# Side-chain replacements in a nanobody against glycine cleavage system protein H

The target was glycine cleavage system protein H from an unclassified Desulfovibrio.

Target sequence: MSLIPEDLRYSKDHMWVRMKDGEAVIGVTDYAQAQMDGITYMRIPSAGSHLAVGEVCGMVESSKPTKDLICPVKGEVAEANVALDSTPELCNKDPYGKGWILRIKTVEAPKDLMDAAAYADFCKTASK

Starting nanobody, numbered sequentially like the target: EVQLVESGGGLVQAGGSLRLSCVASGIKDSLDWVAWYRQPPGNERDWVATIIDDRLYYADSVKGRFTVSRDNAKNTLYLQMNSLEPEDTATYYCWDWNRHIWGQGTLVTVSS

Predicted complex (target, then binder):
Amino acid sequence: MSLIPEDLRYSKDHMWVRMKDGEAVIGVTDYAQAQMDGITYMRIPSAGSHLAVGEVCGMVESSKPTKDLICPVKGEVAEANVALDSTPELCNKDPYGKGWILRIKTVEAPKDLMDAAAYADFCKTASK
Amino acid sequence: EVQLVESGGGLVQAGGSLRLSCVASGIKDSLDWVAWYRQPPGNERDWVATIIDDRLYYADSVKGRFTVSRDNAKNTLYLQMNSLEPEDTATYYCWDWNRHIWGQGTLVTVSS
């Protein structure tokens, strides 16, 4: 049973979004990290990069095939989590906390994101 | 110094095709994570297509009409644009995610 915090929003590509003051912090969900069987390496963009919804915003290597992370929001990267360069397993161990990936300055509110209940239902349907 | 130079833009009638090139010079590695963007006149820059390793991604507005490809021996990124529409009129830029550099752009004008 995956953890799905009630105060976040979720994309169909298994990214969580925490919104505050015109910024979005994003990362992989607990569901997604479990599907990756432990993350060993990540490539993520640096501050100053611009991202569109649906654009690749990172790449994850694990014991499974490489997985591209799909950006759930549009905006400019304000900060990338540099701890993931040396400690990518933070995404497995603390996906909603220390495993955050990007902080993004948004120009508009994110669209088409699910609340926790909808995401929980989505995960049940997608897995079966 | 690393530079990206786009070329292949021009005036084309609706329904036509163009192939854009983006040549990287001064690099020691290959182009592993690169993308095309476009900026319509008076508008913000929009994402068009991305190559990361061997995986391809497209914005919804161009799927089925545009094809991105890469020739690592020549350090060149390509964008084949088919079935062009007036809404595709823009300056097209390439972007290198690893090196964080933009090219200067190449103008594409699609007339009706």
């Amino acid at each position: 049973m995956s953890l799905i915090p009630e105060d976040l929003r979720y994309s169909k590509d298994h990214m969580w979004v925490r919104m505050k003051d015109g910024e979005a912090v994003i990362g992989v969900t607990d569901y997604a990290q479990a599907q990756m069987d432990g993350i060993t390496y990540m490539r993520i963009p640096s501050a100053g990069s611009h991202l569109a919804v649906g654009e690749v915003c990172g790449m994850v290597e694990s014991s499974k095939p490489t997985k591209d992370l799909i950006c759930p929001v549009k905006g400019e990267v304000a900060e990338a989590n540099v701890a993931l360069d040396s400690t990518p397993e933070l995404c497995n161990k603390d996906p909603y906390g220390k495993g955050w990936i990007l902080r993004i300055k948004t120009v508009e509110a994110p669209k088409d994101l699910m609340d926790a209940a909808a995401y929980a239902d989505f995960c049940k349907t997608a897995s079966k | 110094e690393v530079q990206l130079v786009e070329s292949g833009g021009g005036l084309v009638q609706a329904g036509g095709s163009l192939r854009l090139s983006c040549v990287a010079s001064g690099i020691k590695d290959s182009l592993d994570w690169v993308a095309w963007y476009r900026q319509p006149p008076g508008n913000e820059r929009d994402w068009v297509a991305t190559i990361i390793d061997d995986r391809l991604y497209y914005a919804d507005s161009v799927k089925g009409r545009f094809t991105v490809s890469r020739d690592n021996a020549k350090n060149t990124l390509y964008l084949q644009m088919n079935s062009l529409e007036p809404e595709d009129t823009a300056t097209y830029y390439c972007w290198d995610w690893n090196r964080h550099i933009w090219g200067q752009g190449t103008l594409v004008t699609v007339s009706s």

All structures and outcomes here are computed predictions, and none was tested by experiment.

## Step 1: D53I/Y57R

Predicted affinity after D53I/Y57R stood below that of the parent, here the starting design. In the binder's CDR2, D53 had formed a salt bridge with target R43, whereas I53 packed on target M59. R57 kept the tyrosine's packing on target V56 and I70 and hydrogen-bonded to the G54 backbone, but lost both packing and a hydrogen bond with target D68. The new contacts apparently did not repay the losses.

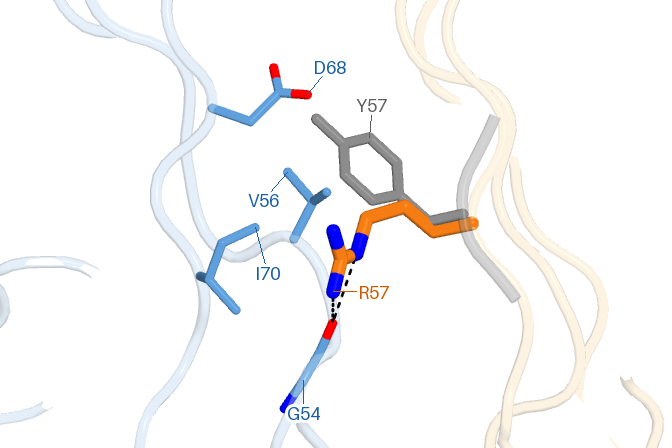
Y57R near target G54, V56, D68 and I70, with the old side chain gray, the new one orange and target residues blue. The close-ups each come from a single predicted structure, whose polar contacts are dashed; the description keeps to bonds found in a majority of the models.

## Step 2: R55N/H100N

In the R55N/H100N variant, the binder's modelled hold on the target was far weaker. R55 in CDR2 had packed and formed a salt bridge with target D68, while H100 in CDR3 had hydrogen-bonded to target S46. No reliable binding arrangement emerged, so the new contacts were unknown, though neutral asparagine cannot supply a salt bridge.

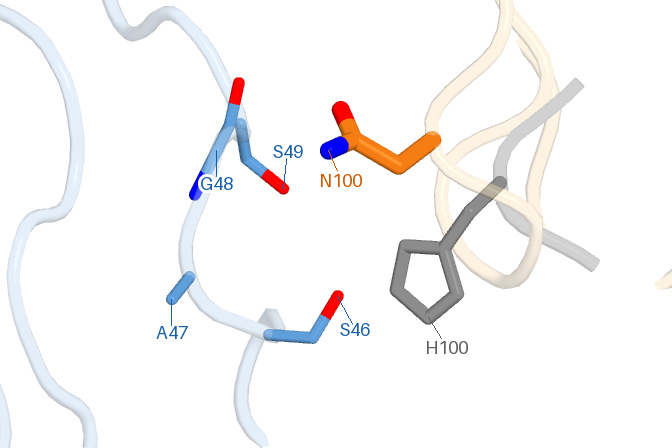
H100N beside target S46, A47, G48 and S49.

## Step 3: R55G

For R55G, binding was expected to be far weaker than the parent's. The variant could not be placed with confidence. Glycine removed both the reach and the charge that had engaged target D68, and this lone replacement suggested that the arginine was an anchor.

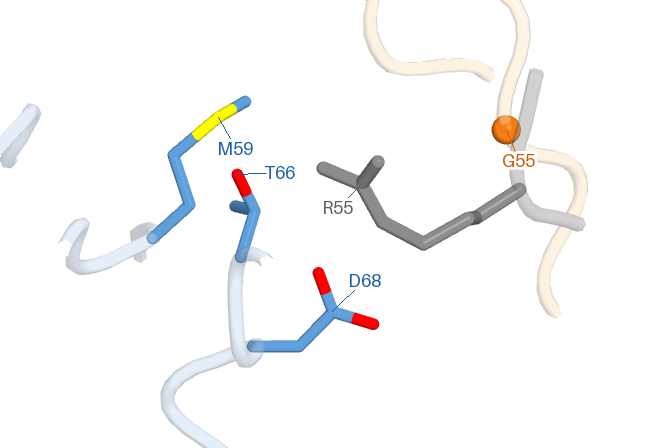
R55G near target M59, T66 and D68.

## Step 4: R55N/Y57I

R55N/Y57I probably left the binder gripping the target far less tightly. The modelled complex was uncertain. Both original CDR2 residues had engaged target D68, and the pair of replacements plausibly left that carboxylate without a good partner.

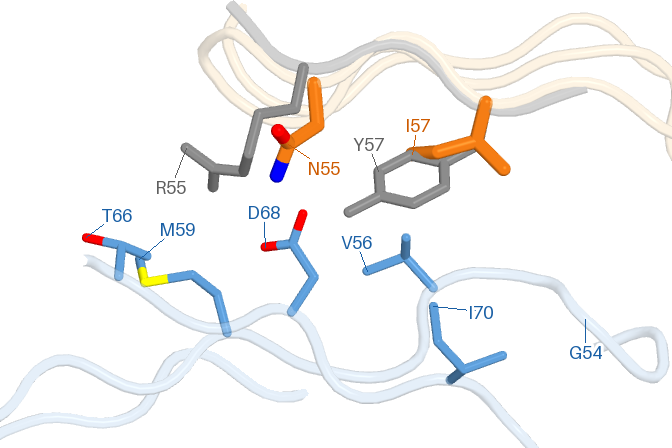
Y57I and R55N laid onto the parent's pose, near target G54, V56, M59, D68 and I70.

## Step 5: W33F/Y57W

W33F/Y57W seemed, in the model, to hurt binding severely. W33 in CDR1 had packed on target R43 and V56. Phenylalanine offered a smaller ring, while tryptophan at binder position 57 added bulk and lacked the tyrosine hydroxyl. With no dependable structure, neither could be singled out.

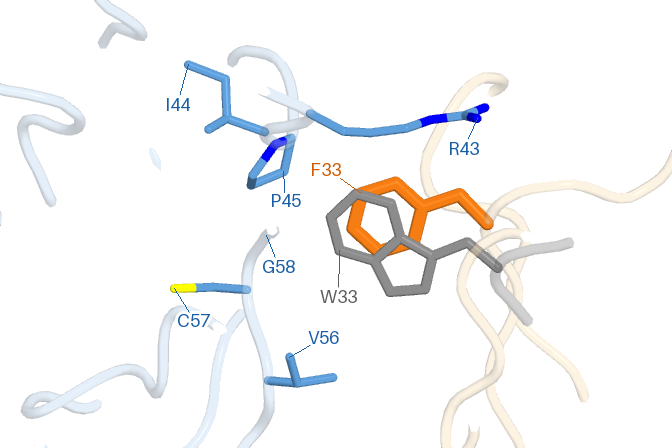
W33F among target R43, I44, P45, V56, C57 and G58.

## Step 6: Y57S

Computed affinity after Y57S fell far below the parent's. No convincing pose was found. Serine retained a hydroxyl but was probably too short to reach target D68 or cover target V56 and I70, as the tyrosine had done.

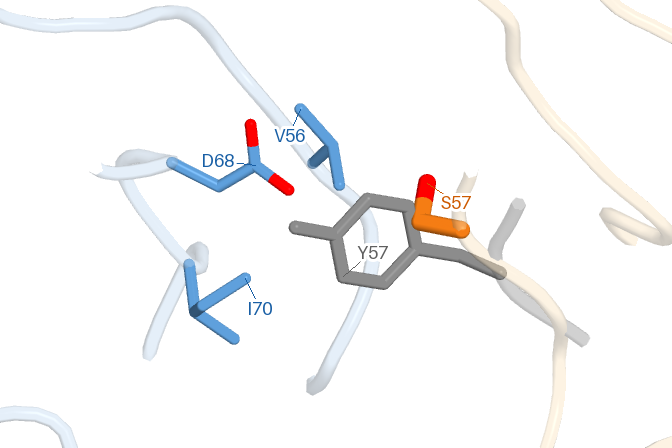
Y57S facing target V56, D68 and I70.

## Step 7: I52L/H100G

In the I52L/H100G variant, the predicted hold was much weaker. I52 in CDR2 had packed on target M59, and leucine branches differently. Glycine at binder position 100 had no side chain to bond with target S46. The pose was too uncertain to show which mattered.

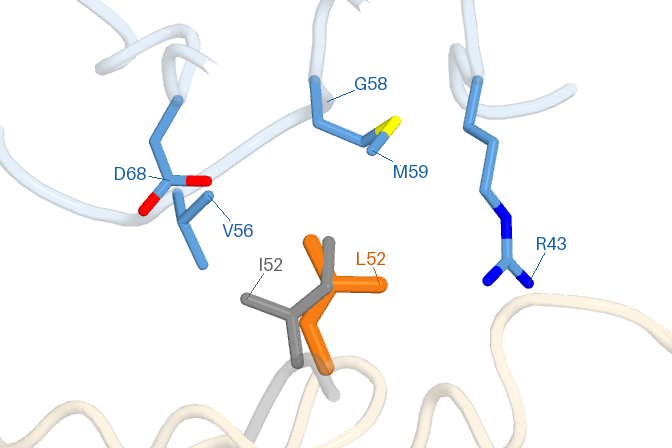
I52L near target R43, V56, G58, M59 and D68.

## Step 8: N98D

For N98D, we expected stronger binding than the parent's. The CDR3 hydrogen bond to target R43 became a salt bridge. Aspartate is nearly the same shape as asparagine, so it likely added charge attraction without disturbing the fit. This variant became the parent.

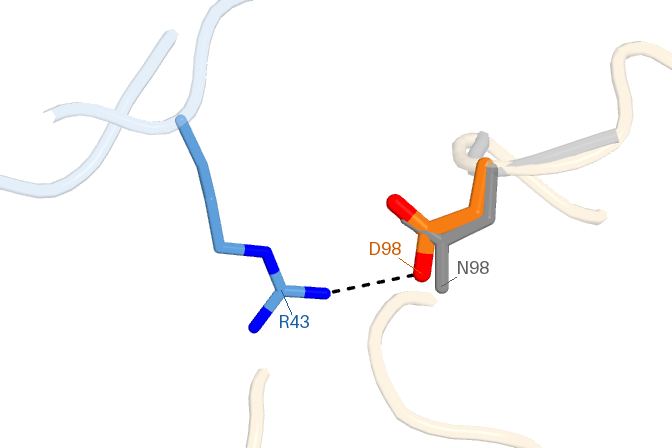
N98D beside target R43.

## Step 9: I52Q/R55H

I52Q/R55H probably left the binder attached far less tightly. In this parent, binder I52 packed on target V56 and M59, a nonpolar patch less suited to glutamine. Histidine, shorter than arginine and mostly neutral, was a doubtful partner for target D68. Both explanations remained inferences, as no trustworthy pose emerged.

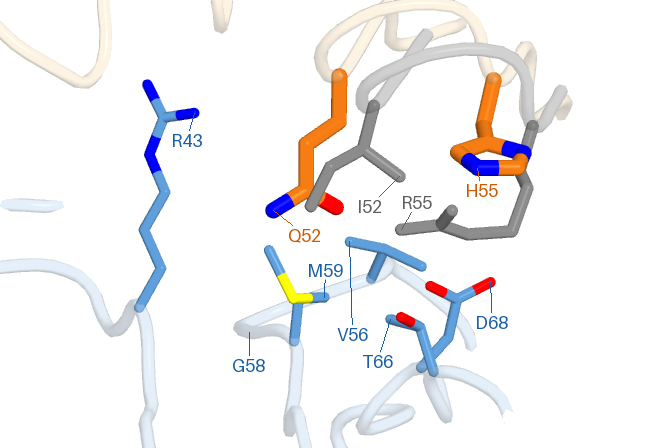
I52Q and R55H near target R43, V56, M59 and D68.

## Step 10: D53F/H100R

D53F/H100R seemed to help predicted binding. Binder F53 gave up the salt bridge with target R43 but packed on both R43 and M59, side chains that commonly lie against aromatic rings. Binder R100 kept the hydrogen bond to target S46, packed on it too, and bonded to the A47 backbone. Their shares of the gain were unresolved, and both were carried into the new parent.

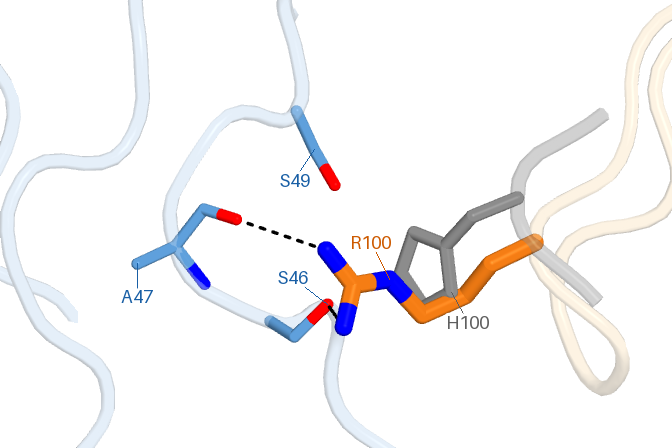
H100R beside target S46, A47 and S49.

## Step 11: D32T/Y57R

Modelled affinity after D32T/Y57R stood below the parent's. D32 in CDR1 had formed a salt bridge with target R43, which threonine only grazed. Binder R57 again held target V56, I70 and the G54 backbone but missed D68. Despite its positive charge, arginine did not take over the tyrosine's bond to that acid.

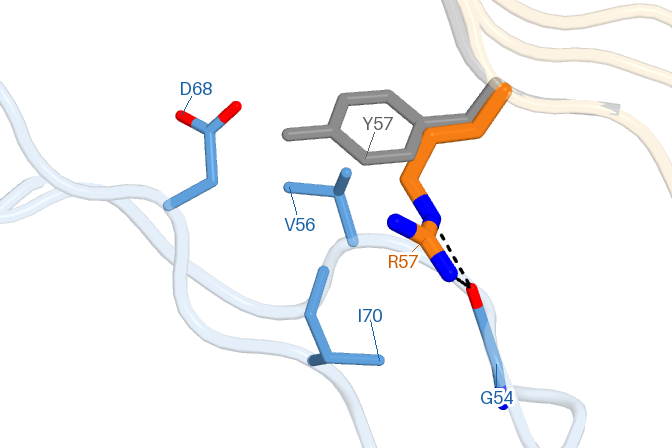
Y57R near target G54, V56, D68 and I70.

## Step 12: I52L/W97K/D98K

In the I52L/W97K/D98K variant, the computed hold was far weaker. Binder L52 kept target M59 but lost V56. In CDR3, K97 exchanged tryptophan's packing on target P45, S49 and L51 for a salt bridge with E55 and hydrogen bonds to S49 and the H50 backbone. Binder K98 lost the salt bridge to target R43, which it may have repelled, and only brushed S46. Contacts also shifted at binder W33, Y37 and W47, making the cost hard to assign.

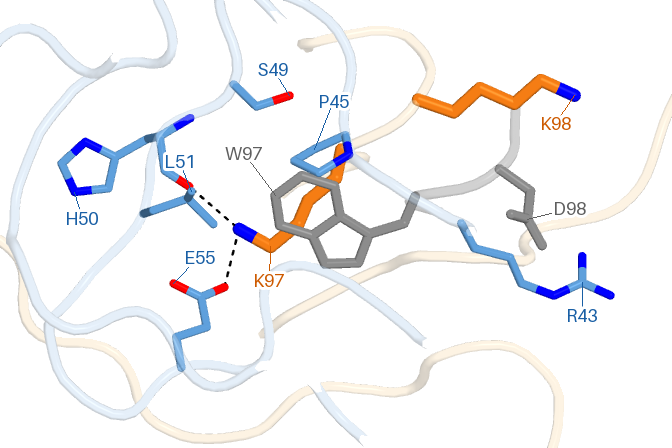
W97K and D98K near target R43, S49, H50, L51 and E55.

## Step 13: I52V

For I52V, binding was expected to be about on par with the parent's. Valine, branched like isoleucine but one carbon smaller, still packed on target V56 and M59. Binder W33 gained target M59 and lost R43. The replacement appeared tolerated, but the parent kept I52.

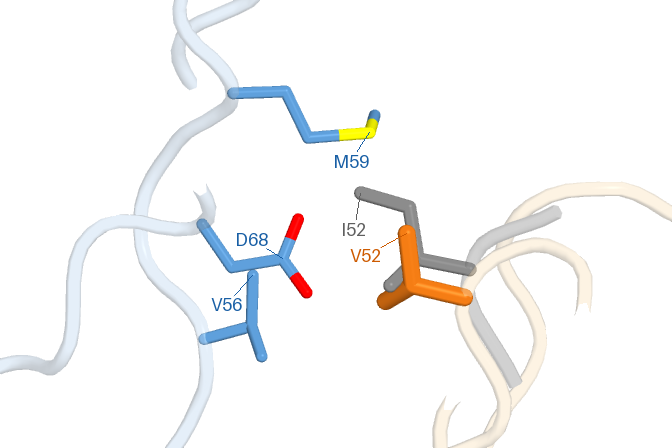
I52V near target V56, M59 and D68.

## Step 14: T50K/I52N/F53Y

T50K/I52N/F53Y probably left the binder holding on far less tightly. In CDR2, T50 had only skimmed target E55, while I52 and F53 had packed around target M59. The variant had no credible pose. A long lysine might have crowded the interface, or the added polarity might have spoiled the packing.

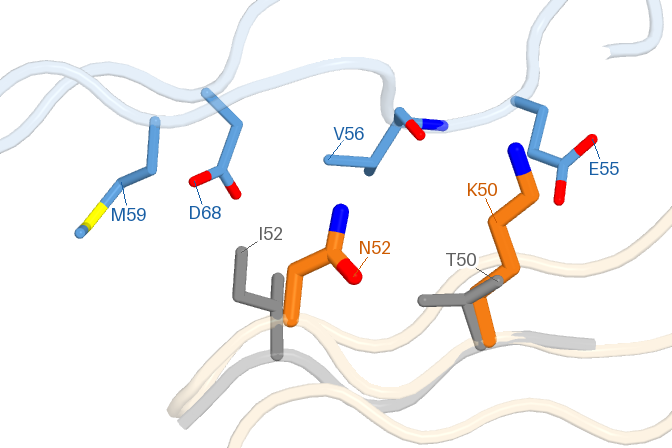
I52N and T50K laid onto the parent's pose, near target E55, V56, M59 and D68.

## Step 15: W33L/Y57W/R100T

W33L/Y57W/R100T seemed to hurt modelled binding greatly. Binder W33 had by now covered target R43, I44, V56 and C57, a broad surface for leucine to fill. The variant also gave up binder Y57, a partner of target D68, and R100, which had bonded to target S46 and A47. The uncertain structure did not separate these effects.

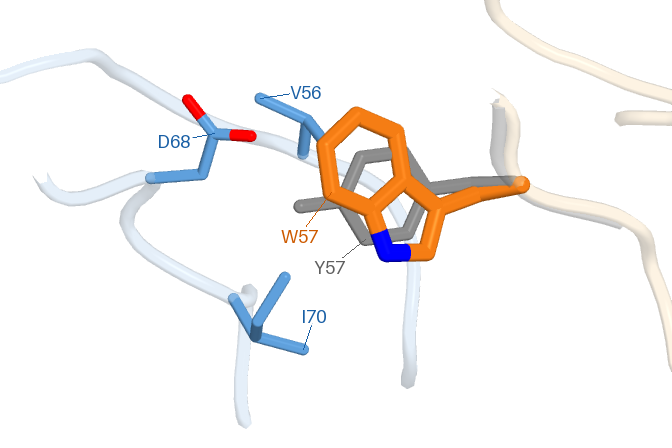
Y57W laid onto the parent's pose, near target V56, D68 and I70.

## Step 16: Y57R/D98E

Predicted affinity after Y57R/D98E stood far below the parent's. Binder R57 packed on target V56 and I70, but bonded to neither D68 nor, this time, G54. Binder E98 preserved the salt bridge with target R43. Its extra length may have strained the fit, but the contacts did not fully explain so large a drop.

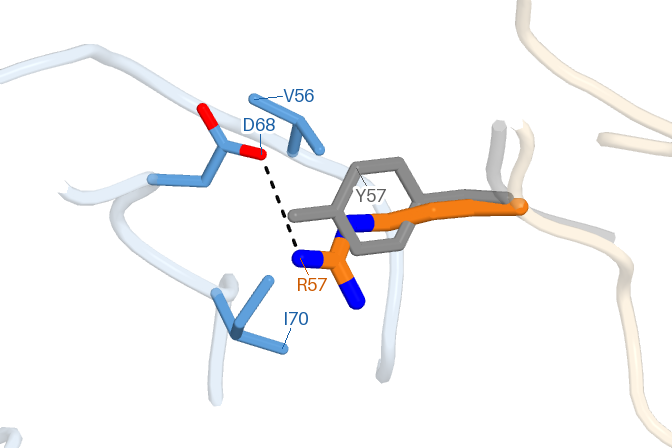
Y57R facing target V56, D68 and I70.

## Step 17: D32H/W97K/R100N

In the D32H/W97K/R100N variant, the predicted hold was stronger. Binder H32 lost the salt bridge to target R43 and scarcely met it, while N100 traded the bonds to target S46 and A47 for packing on S49. Binder K97 again replaced tryptophan's packing with a salt bridge to target E55 and a hydrogen bond to the H50 backbone. Elsewhere in the binder, Y37 gained target H50, W33 gained P45, and I52 lost V56.

No replacement was isolated, but lysine plausibly suited this acid and backbone site. Its success here, with binder I52 and D98 intact, pointed to I52L or D98K as the likelier burden in step 12. All three replacements were kept.

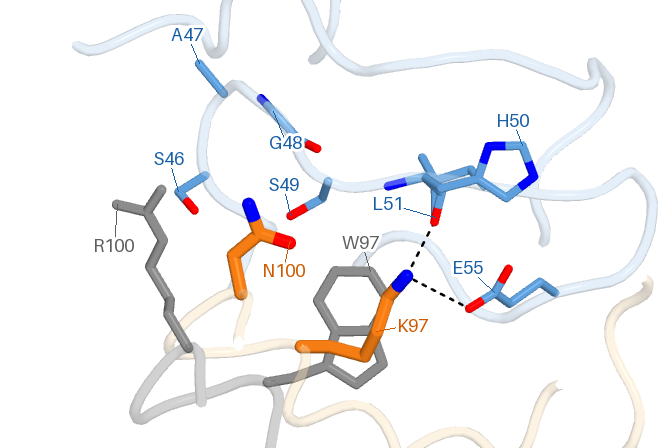
W97K and R100N near target S46, S49, H50, L51 and E55.

## The resulting design

The best design overall was D32H/D53F/W97K/N98D/H100N, with a confidently modelled interface and predicted binding far stronger than at the start.

Final sequence: EVQLVESGGGLVQAGGSLRLSCVASGIKDSLHWVAWYRQPPGNERDWVATIIFDRLYYADSVKGRFTVSRDNAKNTLYLQMNSLEPEDTATYYCWDKDRNIWGQGTLVTVSS

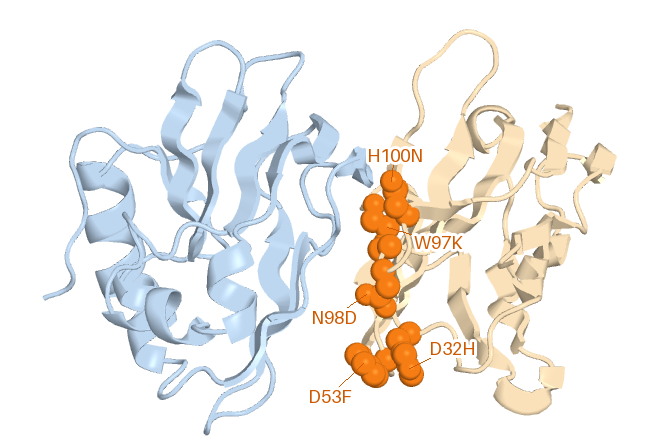
The whole final complex, with the target pale blue, the binder pale orange and side chains differing from the start as orange spheres.

## What the predictions favored

The predictions favored binder R55 and Y57 around target D68: a long cation beside an aromatic hydroxyl whose ring also covered target V56 and I70. Every variant altering either fared worse, though only R55G and Y57S were tried alone.

Near target V56 and M59, they favored a broad ring at binder W33 and isoleucine or valine at position 52. F53, packing on target R43 and M59, arrived in an improved pair.

Target R43 suited a short acid at binder position 98, the only gain isolated. Target E55 and H50 were served by K97, supported by framework Y37. Framework W47 packing and the salt bridge from binder E44 to target K74 remained in the final design but were never varied. Binder positions 32 and 100 appeared more permissive.

The changes to avoid, on these predictions, were replacing R55 or Y57 and, less certainly, shrinking W33, putting leucine or polar residues at position 52, or placing lysine or glutamate at position 98.